The target is a DNA-binding protein from Bacilli.

Target sequence: MNTPDKVPLILGRYVNQQTLMKELHIGFDTLKMLHLNGLEAVIIGRQHLYDLEDLKNVLNQLKSAEHK

Starting minibinder: MSEAERRRRLIHRLEIAAAALYFALRDGDESVEFEKEQIEELKGVVRQLVESESKRRRLLRRFDRLRRAVERGEPREELLHELVSIMEEIAEAL

Backbone model:
Amino acid sequence: MNTPDKVPLILGRYVNQQTLMKELHIGFDTLKMLHLNGLEAVIIGRQHLYDLEDLKNVLNQLKSAEHK
Amino acid sequence: MSEAERRRRLIHRLEIAAAALYFALRDGDESVEFEKEQIEELKGVVRQLVESESKRRRLLRRFDRLRRAVERGEPREELLHELVSIMEEIAEAL
Repeated sequence: MNTPDKVPLILGRYVNQQTLMKELHIGFDTLKMLHLNGLEAVIIGRQHLYDLEDLKNVLNQLKSAEHK
Repeated sequence: MSEAERRRRLIHRLEIAAAALYFALRDGDESVEFEKEQIEELKGVVRQLVESESKRRRLLRRFDRLRRAVERGEPREELLHELVSIMEEIAEAL
């Protein structure tokens, strides 16, 4: 049985922009909307890193707003 | 600032530097100097975060070997595997 690759907790919290967009199947318009709703990037070197816990919080807020 | 808050900030520094190094090695879009800077940041955090002296010393030696491997231009897949292995050891030492 194949298990998915599991990045250790410490290594798996932040992802770069390319990985985020690929994993979520989103384009720049959706990423911009997430920024407008509070998602922030950590810029280090040439990279834009996103905190997956922050993303989860932003998505939960958007889900709640849709039910209103 | 509380000790728990200091520990959380150290863990965040570790996570950010590890991610920055991981994607730099994977994508090849940063300088060798940037890669070495992240290794030194990781070592600095380990010195403050890992309480066991023997585990701390082992981790620092592994990062030094990784830095030398980066300097020698060893294959990116091997560098990535070593980084992931080191981060797993850190997680177990916490």

All structures and effects here come from comparing computer-predicted complexes, and none is measured.

## Round 1

Problem: Binder F23, in helix 1, rests against target V15 and N16, while A91, in helix 4, grazes target I10. What does F23Y+A91E do?

Solution: It gives a predicted gain and becomes the parent. Y23 also reaches target T19, and E91 meets target I10 and hydrogen-bonds to the L9 backbone. Either added polar group could be responsible.

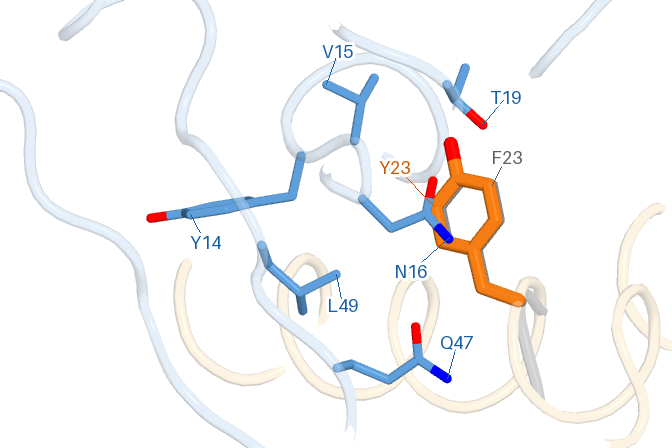
F23Y beside target V15, N16 and T19, with the old side chain gray, the new one orange and target residues blue. Each close-up shows one of several predicted models, with close polar atoms joined by dashes; only those that persist from model to model count as bonds in the text.

## Round 2

Problem: Binder L14, in helix 1, touches target I10, and Y23 spans target V15, N16 and T19. How does L14F+Y23L fare?

Solution: Predicted affinity decreases sharply, so the parent stays. F14 still meets I10, but L23 retains only N16, suggesting that leucine covers too little surface.

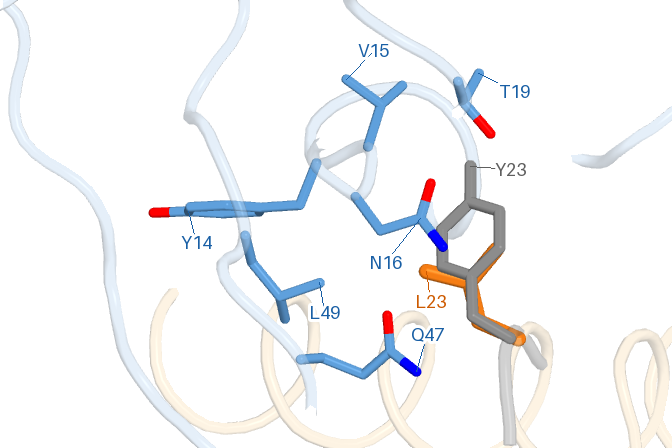
Y23L near target V15, N16 and T19.

## Round 3

Problem: Y23D+M87W replaces that same tyrosine and a helix 4 methionine touching target I10 and L11. What follows?

Solution: The variant is far less likely to bind, by the model, and is dropped. No reliable complex emerges. Aspartate removes a broad ring and tryptophan may crowd the leucine and isoleucine, but both explanations are guesses.

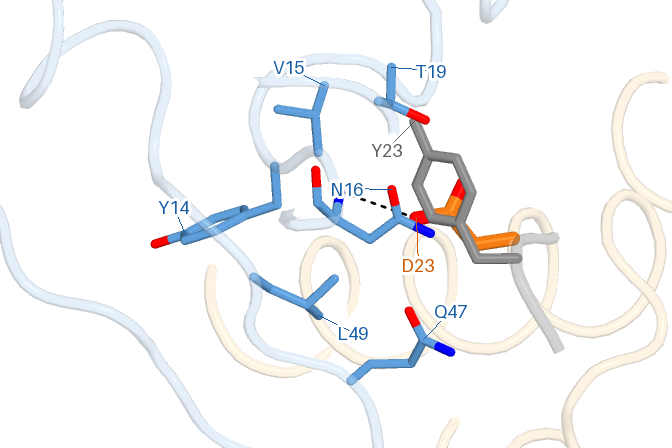
Y23D near target V15, N16 and T19.

## Round 4

Problem: Binder I16, in helix 1, contacts target Y14, V42 and I44. Loop residue D29 hydrogen-bonds to target Q47 and, through its backbone, to R46. What about I16Y+D29E?

Solution: A large predicted loss rules it out. Y16 keeps its neighbors and adds a hydrogen bond to target Y14, but binder A19 loses Y14 and E29 loses Q47. The larger ring may disturb the fit.

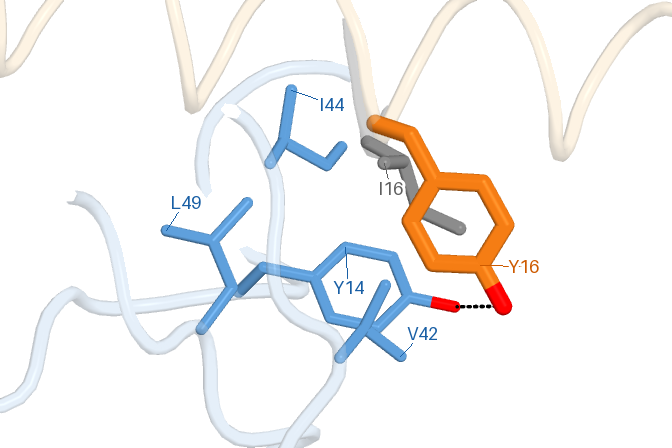
I16Y among target Y14, V42 and I44.

## Round 5

Problem: Binder Y23 covers target V15, N16 and T19, and E91 engages target L9 and I10. What is the effect of Y23H+E91A?

Solution: The pair is predicted to impair binding and is discarded. H23 bonds to the N16 backbone but misses T19, and A91 makes no lasting contact. Shorter reach at either site could explain it.

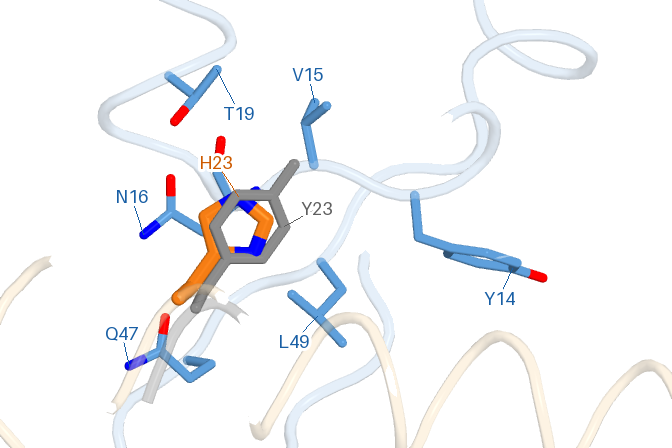
Y23H beside target V15, N16 and T19.

## Round 6

Problem: Y23R+E91A alters the same contacts, now with a long, positive side chain at binder position 23. How does it compare with the parent?

Solution: Predicted affinity decreases greatly, and the parent stands. The model cannot place the binder with confidence. Since E91A is shared with round 5, arginine seems a poorer substitute than histidine.

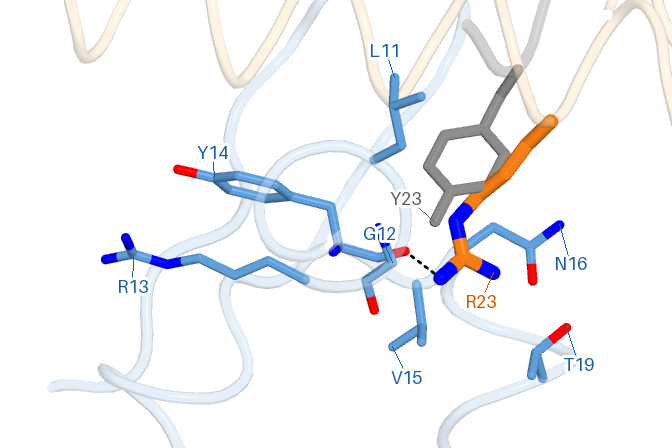
Y23R with target R13, Y14, V15, N16 and T19.

## Round 7

Problem: In binder helix 1, E15 lies against target I10, R13 and Y14, and A24 brushes target Q47. What does E15V+A24L change?

Solution: Predicted binding is essentially unchanged, and the parent is kept. V15 preserves the glutamate's contacts, suggesting that charge is dispensable there. Binder L24, Y23 and D27 engage target Q47, perhaps offsetting lost contacts with target V42, T19 and R46.

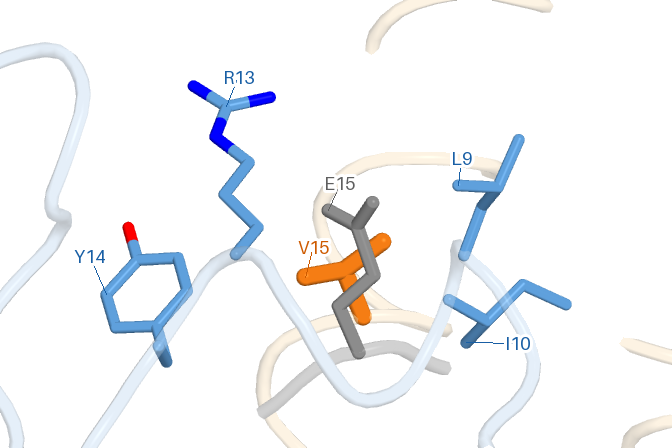
E15V beside target I10, R13 and Y14.

## Round 8

Problem: Binder R26, in helix 1, hydrogen-bonds to target T19, and D29 to target R46 and Q47. What comes of R26K+D29S?

Solution: The model sees no real difference, so neither edit is adopted. The T19 and Q47 bonds disappear, S29 keeps its backbone bond to R46, and binder E15 gains a salt bridge with target R13. The lost bonds appear replaceable.

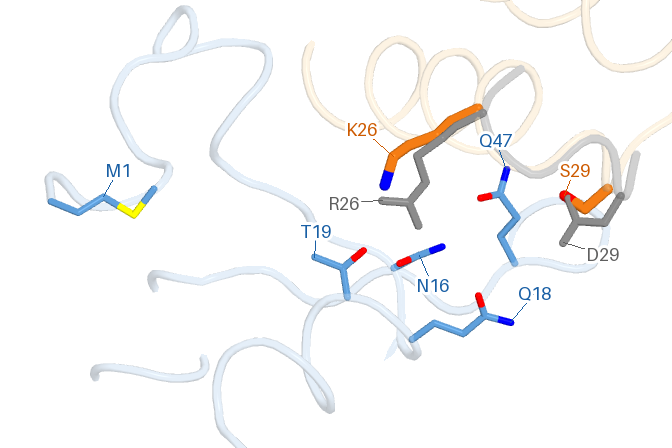
D29S and R26K with target N16, T19 and Q47.

## Round 9

Problem: Binder Y23 touches target V15, N16 and T19, while E88, in helix 4, touches target P8. How does Y23N+E88K perform?

Solution: It brings a predicted loss and is set aside. K88 still meets P8, but N23 trades V15 and T19 for target Q47, which loses its bonds to binder D29 and E30. A small amide probably cannot replace the ring.

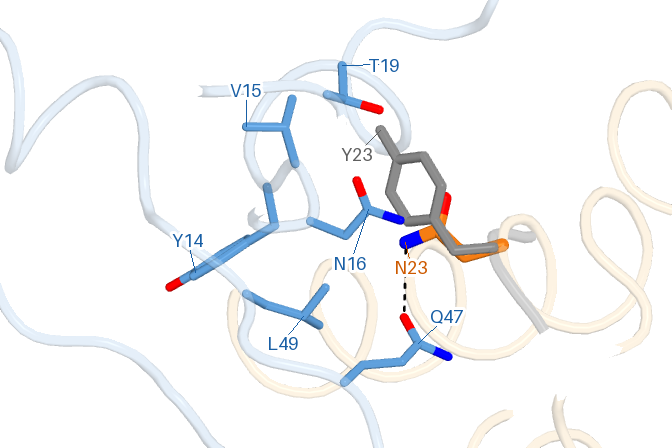
Y23N near target V15, N16, T19 and Q47.

## Round 10

Problem: Binder A18, in helix 1, sits against target L11, and E91 against target L9 and I10. What does A18I+E91A do?

Solution: Predicted affinity decreases, leaving the parent in place. I18 only skims L11, A91 loses its contacts, and binder M87 leaves target I10. Extra bulk at 18 or the missing glutamate may loosen this region.

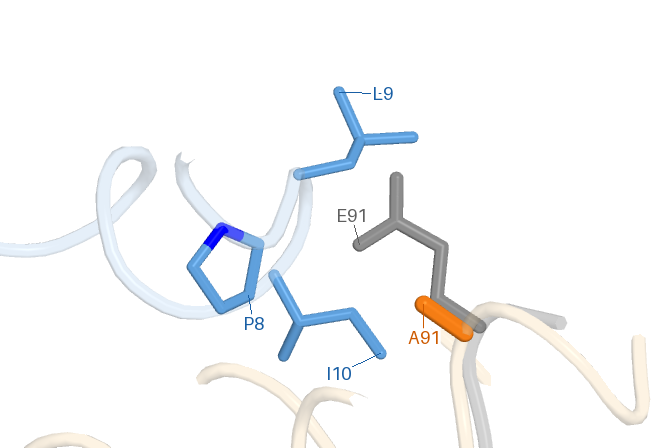
E91A beside target P8, L9 and I10.

## Round 11

Problem: Y23N+V32P changes the tyrosine over target V15, N16 and T19, plus a helix 2 valine with no stable target contact. What is the result?

Solution: This variant is less likely to bind, by the model, and is not kept. N23 shifts toward target Q47 as in round 9, and P32 stays off the interface. The repetition implicates asparagine, although proline may also strain the helix.

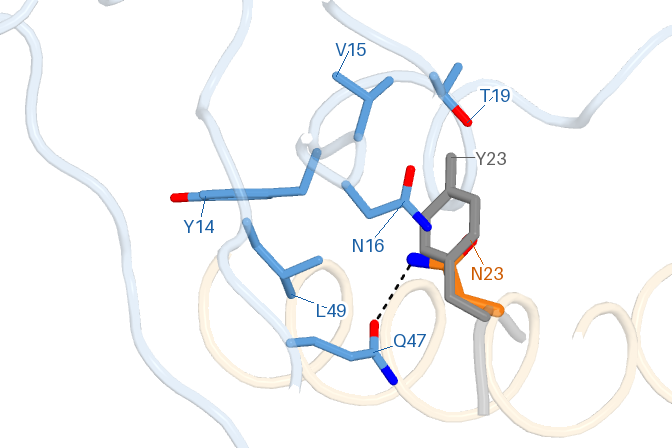
Y23N with target V15, N16, T19 and Q47.

## Round 12

Problem: Binder loop residue E30 lies along target G45 and R46, hydrogen-bonding to R46 and Q47. E91 bonds to the target L9 backbone. What happens with E30K+E91R?

Solution: The predicted loss is large, and the parent remains. No trustworthy binding arrangement is found. Lysine may repel R46, and arginine cannot accept hydrogen bonds as glutamate does.

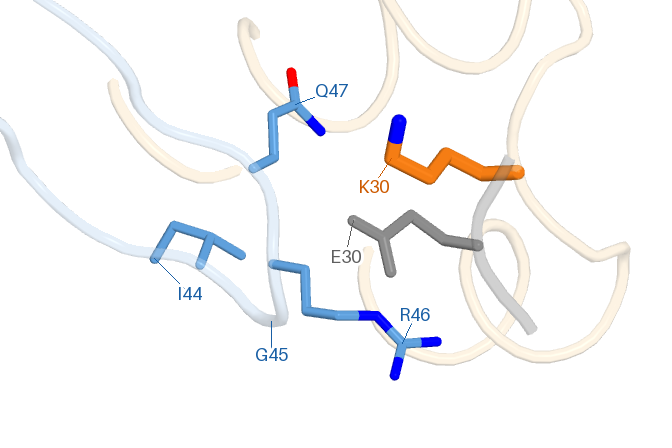
E30K near target G45, R46 and Q47.

## Round 13

Problem: In binder helix 1, A20 touches target I44 and R26 bonds to target T19. How does A20R+R26L fare?

Solution: It is predicted to impair binding severely and is rejected. The model gives no dependable complex. Because round 8 tolerates losing the T19 bond, a bulky charge against I44 is the likelier cause.

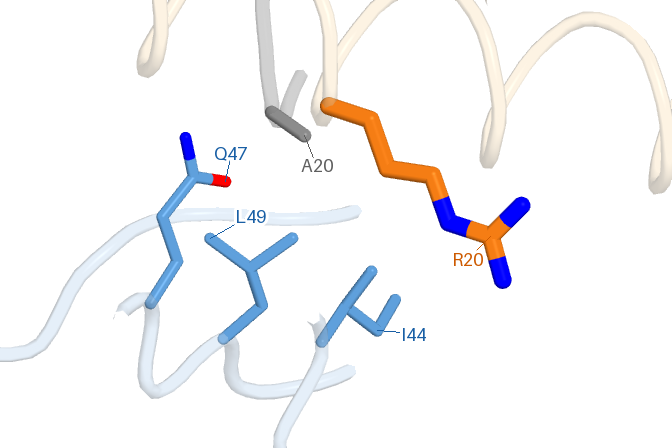
A20R beside target I44, Q47 and L49.

## Round 14

Problem: R26I+L83Y replaces the arginine bonded to target T19 and a helix 4 leucine without lasting target contact. What follows?

Solution: Predicted affinity increases, making this the parent. I26 meets target T3, Y83 grazes target L11, and binder Y22 reaches target V7. Binder E15 also forms a salt bridge with target R13. Wider coverage of the target's N-terminal segment may outweigh the lost bond to T19.

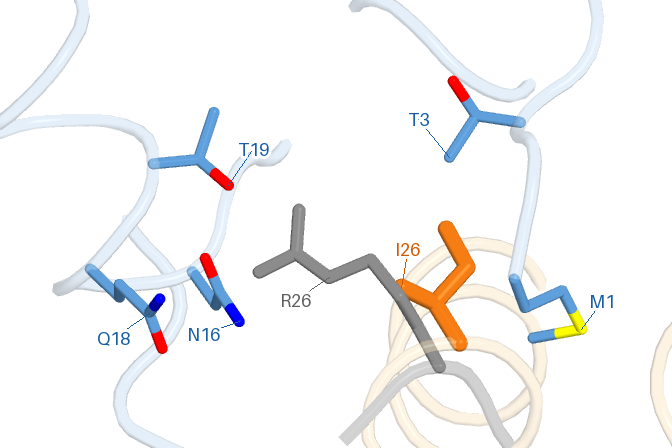
R26I near target M1, T3 and T19.

## Round 15

Problem: Binder A20 touches target I44 and bonds through its backbone to target Q47. F34, in helix 2, covers target I44 and G45. What does A20Y+F34Y do?

Solution: A large predicted loss means the parent stays. Y20 contacts target I44, Q47 and L49, but Y34 leaves I44 and G45, and binder D27 loses its bond to target N16. The added ring probably displaces its neighbors.

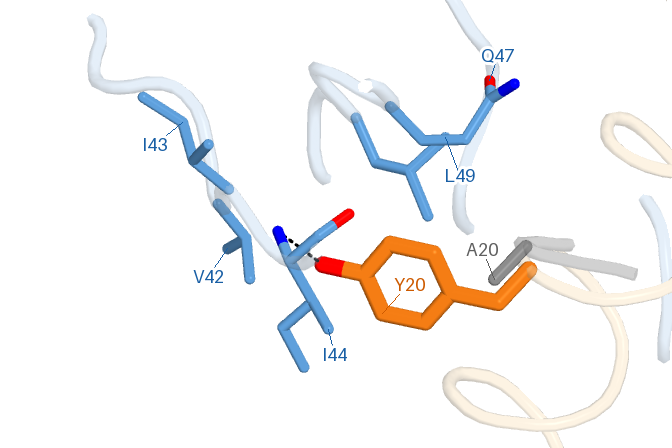
A20Y among target I44, Q47 and L49.

## Round 16

Problem: Binder F34 covers target I44 and G45, while E91 touches target P8 and bonds to the L9 and I10 backbone. What about F34Y+E91K?

Solution: The design is much less likely to bind, by the model, and is discarded. Y34 keeps its contacts and bonds to the I44 backbone, but K91 merely brushes I10, and contacts with target M1 and T3 vanish. Losing the glutamate's backbone bonds is a plausible cause.

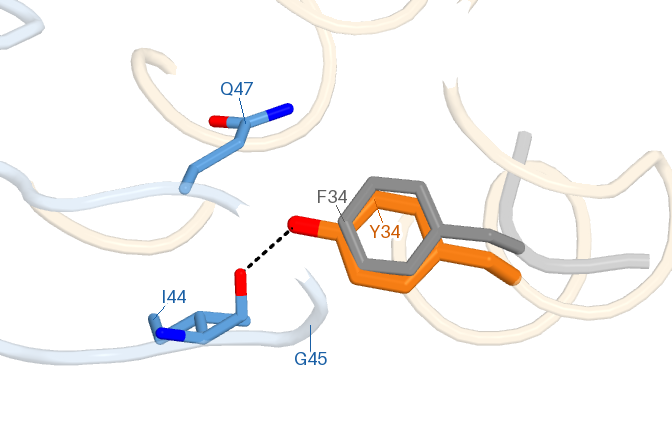
F34Y beside target I44 and G45.

## Round 17

Problem: In binder helix 1, H12 touches and hydrogen-bonds to target Y14, and A18 grazes target I10 and L11. How does H12M+A18G perform?

Solution: The pair is predicted to improve binding and becomes the parent. Both new residues make only faint contact, so their own interactions do not explain the gain. The helices may settle differently, since binder E15, I16 and Y83 now engage target I10, V42 and L11, respectively.

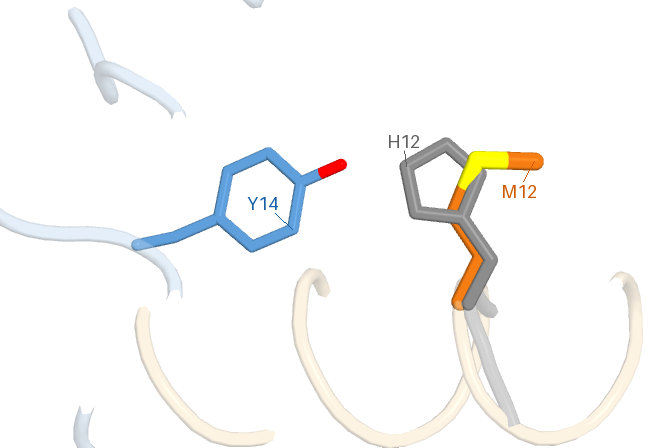
H12M beside target Y14.

## Round 18

Problem: Binder E15 contacts target I10, R13 and Y14, and I16 contacts target Y14 and V42. What is the effect of E15G+I16N?

Solution: Predicted affinity decreases steeply, so the parent is retained. G15 hardly reaches the target and N16 of the binder loses V42. Removing a side chain and making its neighbor polar probably weakens this largely nonpolar patch.

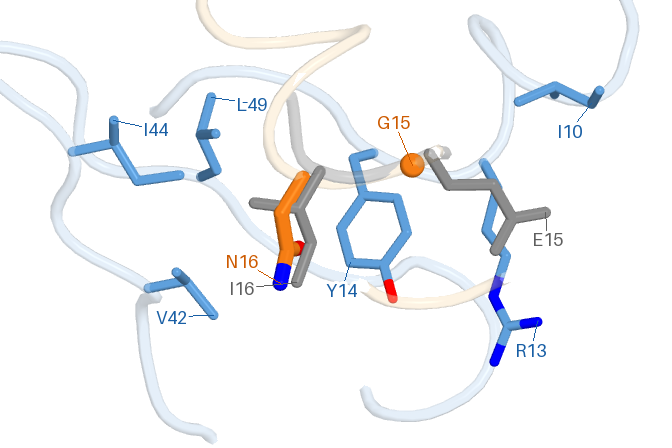
I16N and E15G with target I10, R13, Y14 and V42.

## What the predictions favor

The best design comes from round 17 and carries H12M+A18G+F23Y+R26I+L83Y+A91E. By the model, it is far more likely to bind than the starting design.

Final sequence: MSEAERRRRLIMRLEIAGAALYYALIDGDESVEFEKEQIEELKGVVRQLVESESKRRRLLRRFDRLRRAVERGEPREELLHEYVSIMEEIEEAL

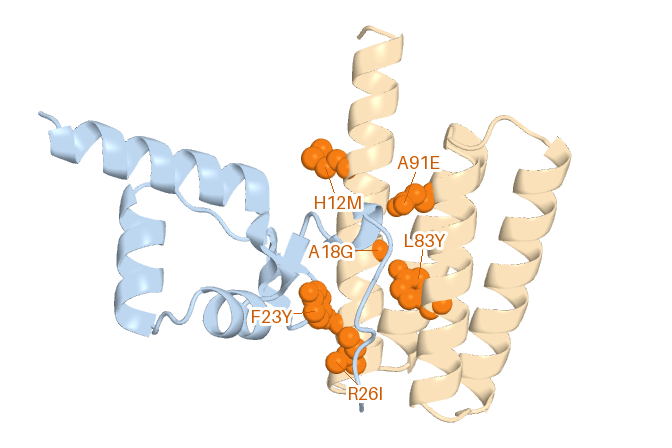
The final complex, with the target pale blue, the binder pale orange and side chains that differ from the start as orange spheres.

Every round pairs two edits, so preferences at single positions are inferences.

Binder helix 1 carries the center of the interface. The predictions favor tyrosine at 23 over target V15 and N16, isoleucine at 16 against target Y14 and V42, and a small alanine at 20 against target I44. Position 15 appears to need a side chain, with glutamate or valine both serving, while 18 seems best kept small.

On one flank, the favored design keeps E30 by target R46 and F34 over target I44 and G45. On the other, binder Y22, I26, Y83 and M87 cover the target's N-terminal segment, including T3, V7, I10 and L11, and glutamate at 91 bonds to the target L9 and I10 backbone.

The predictions argue against replacing binder Y23, enlarging 16 or 20, making 16 polar, shortening 91, or placing positive charge at 30 or 91. Overall they favor close nonpolar fit, as an extra hydrogen bond often accompanies a predicted loss.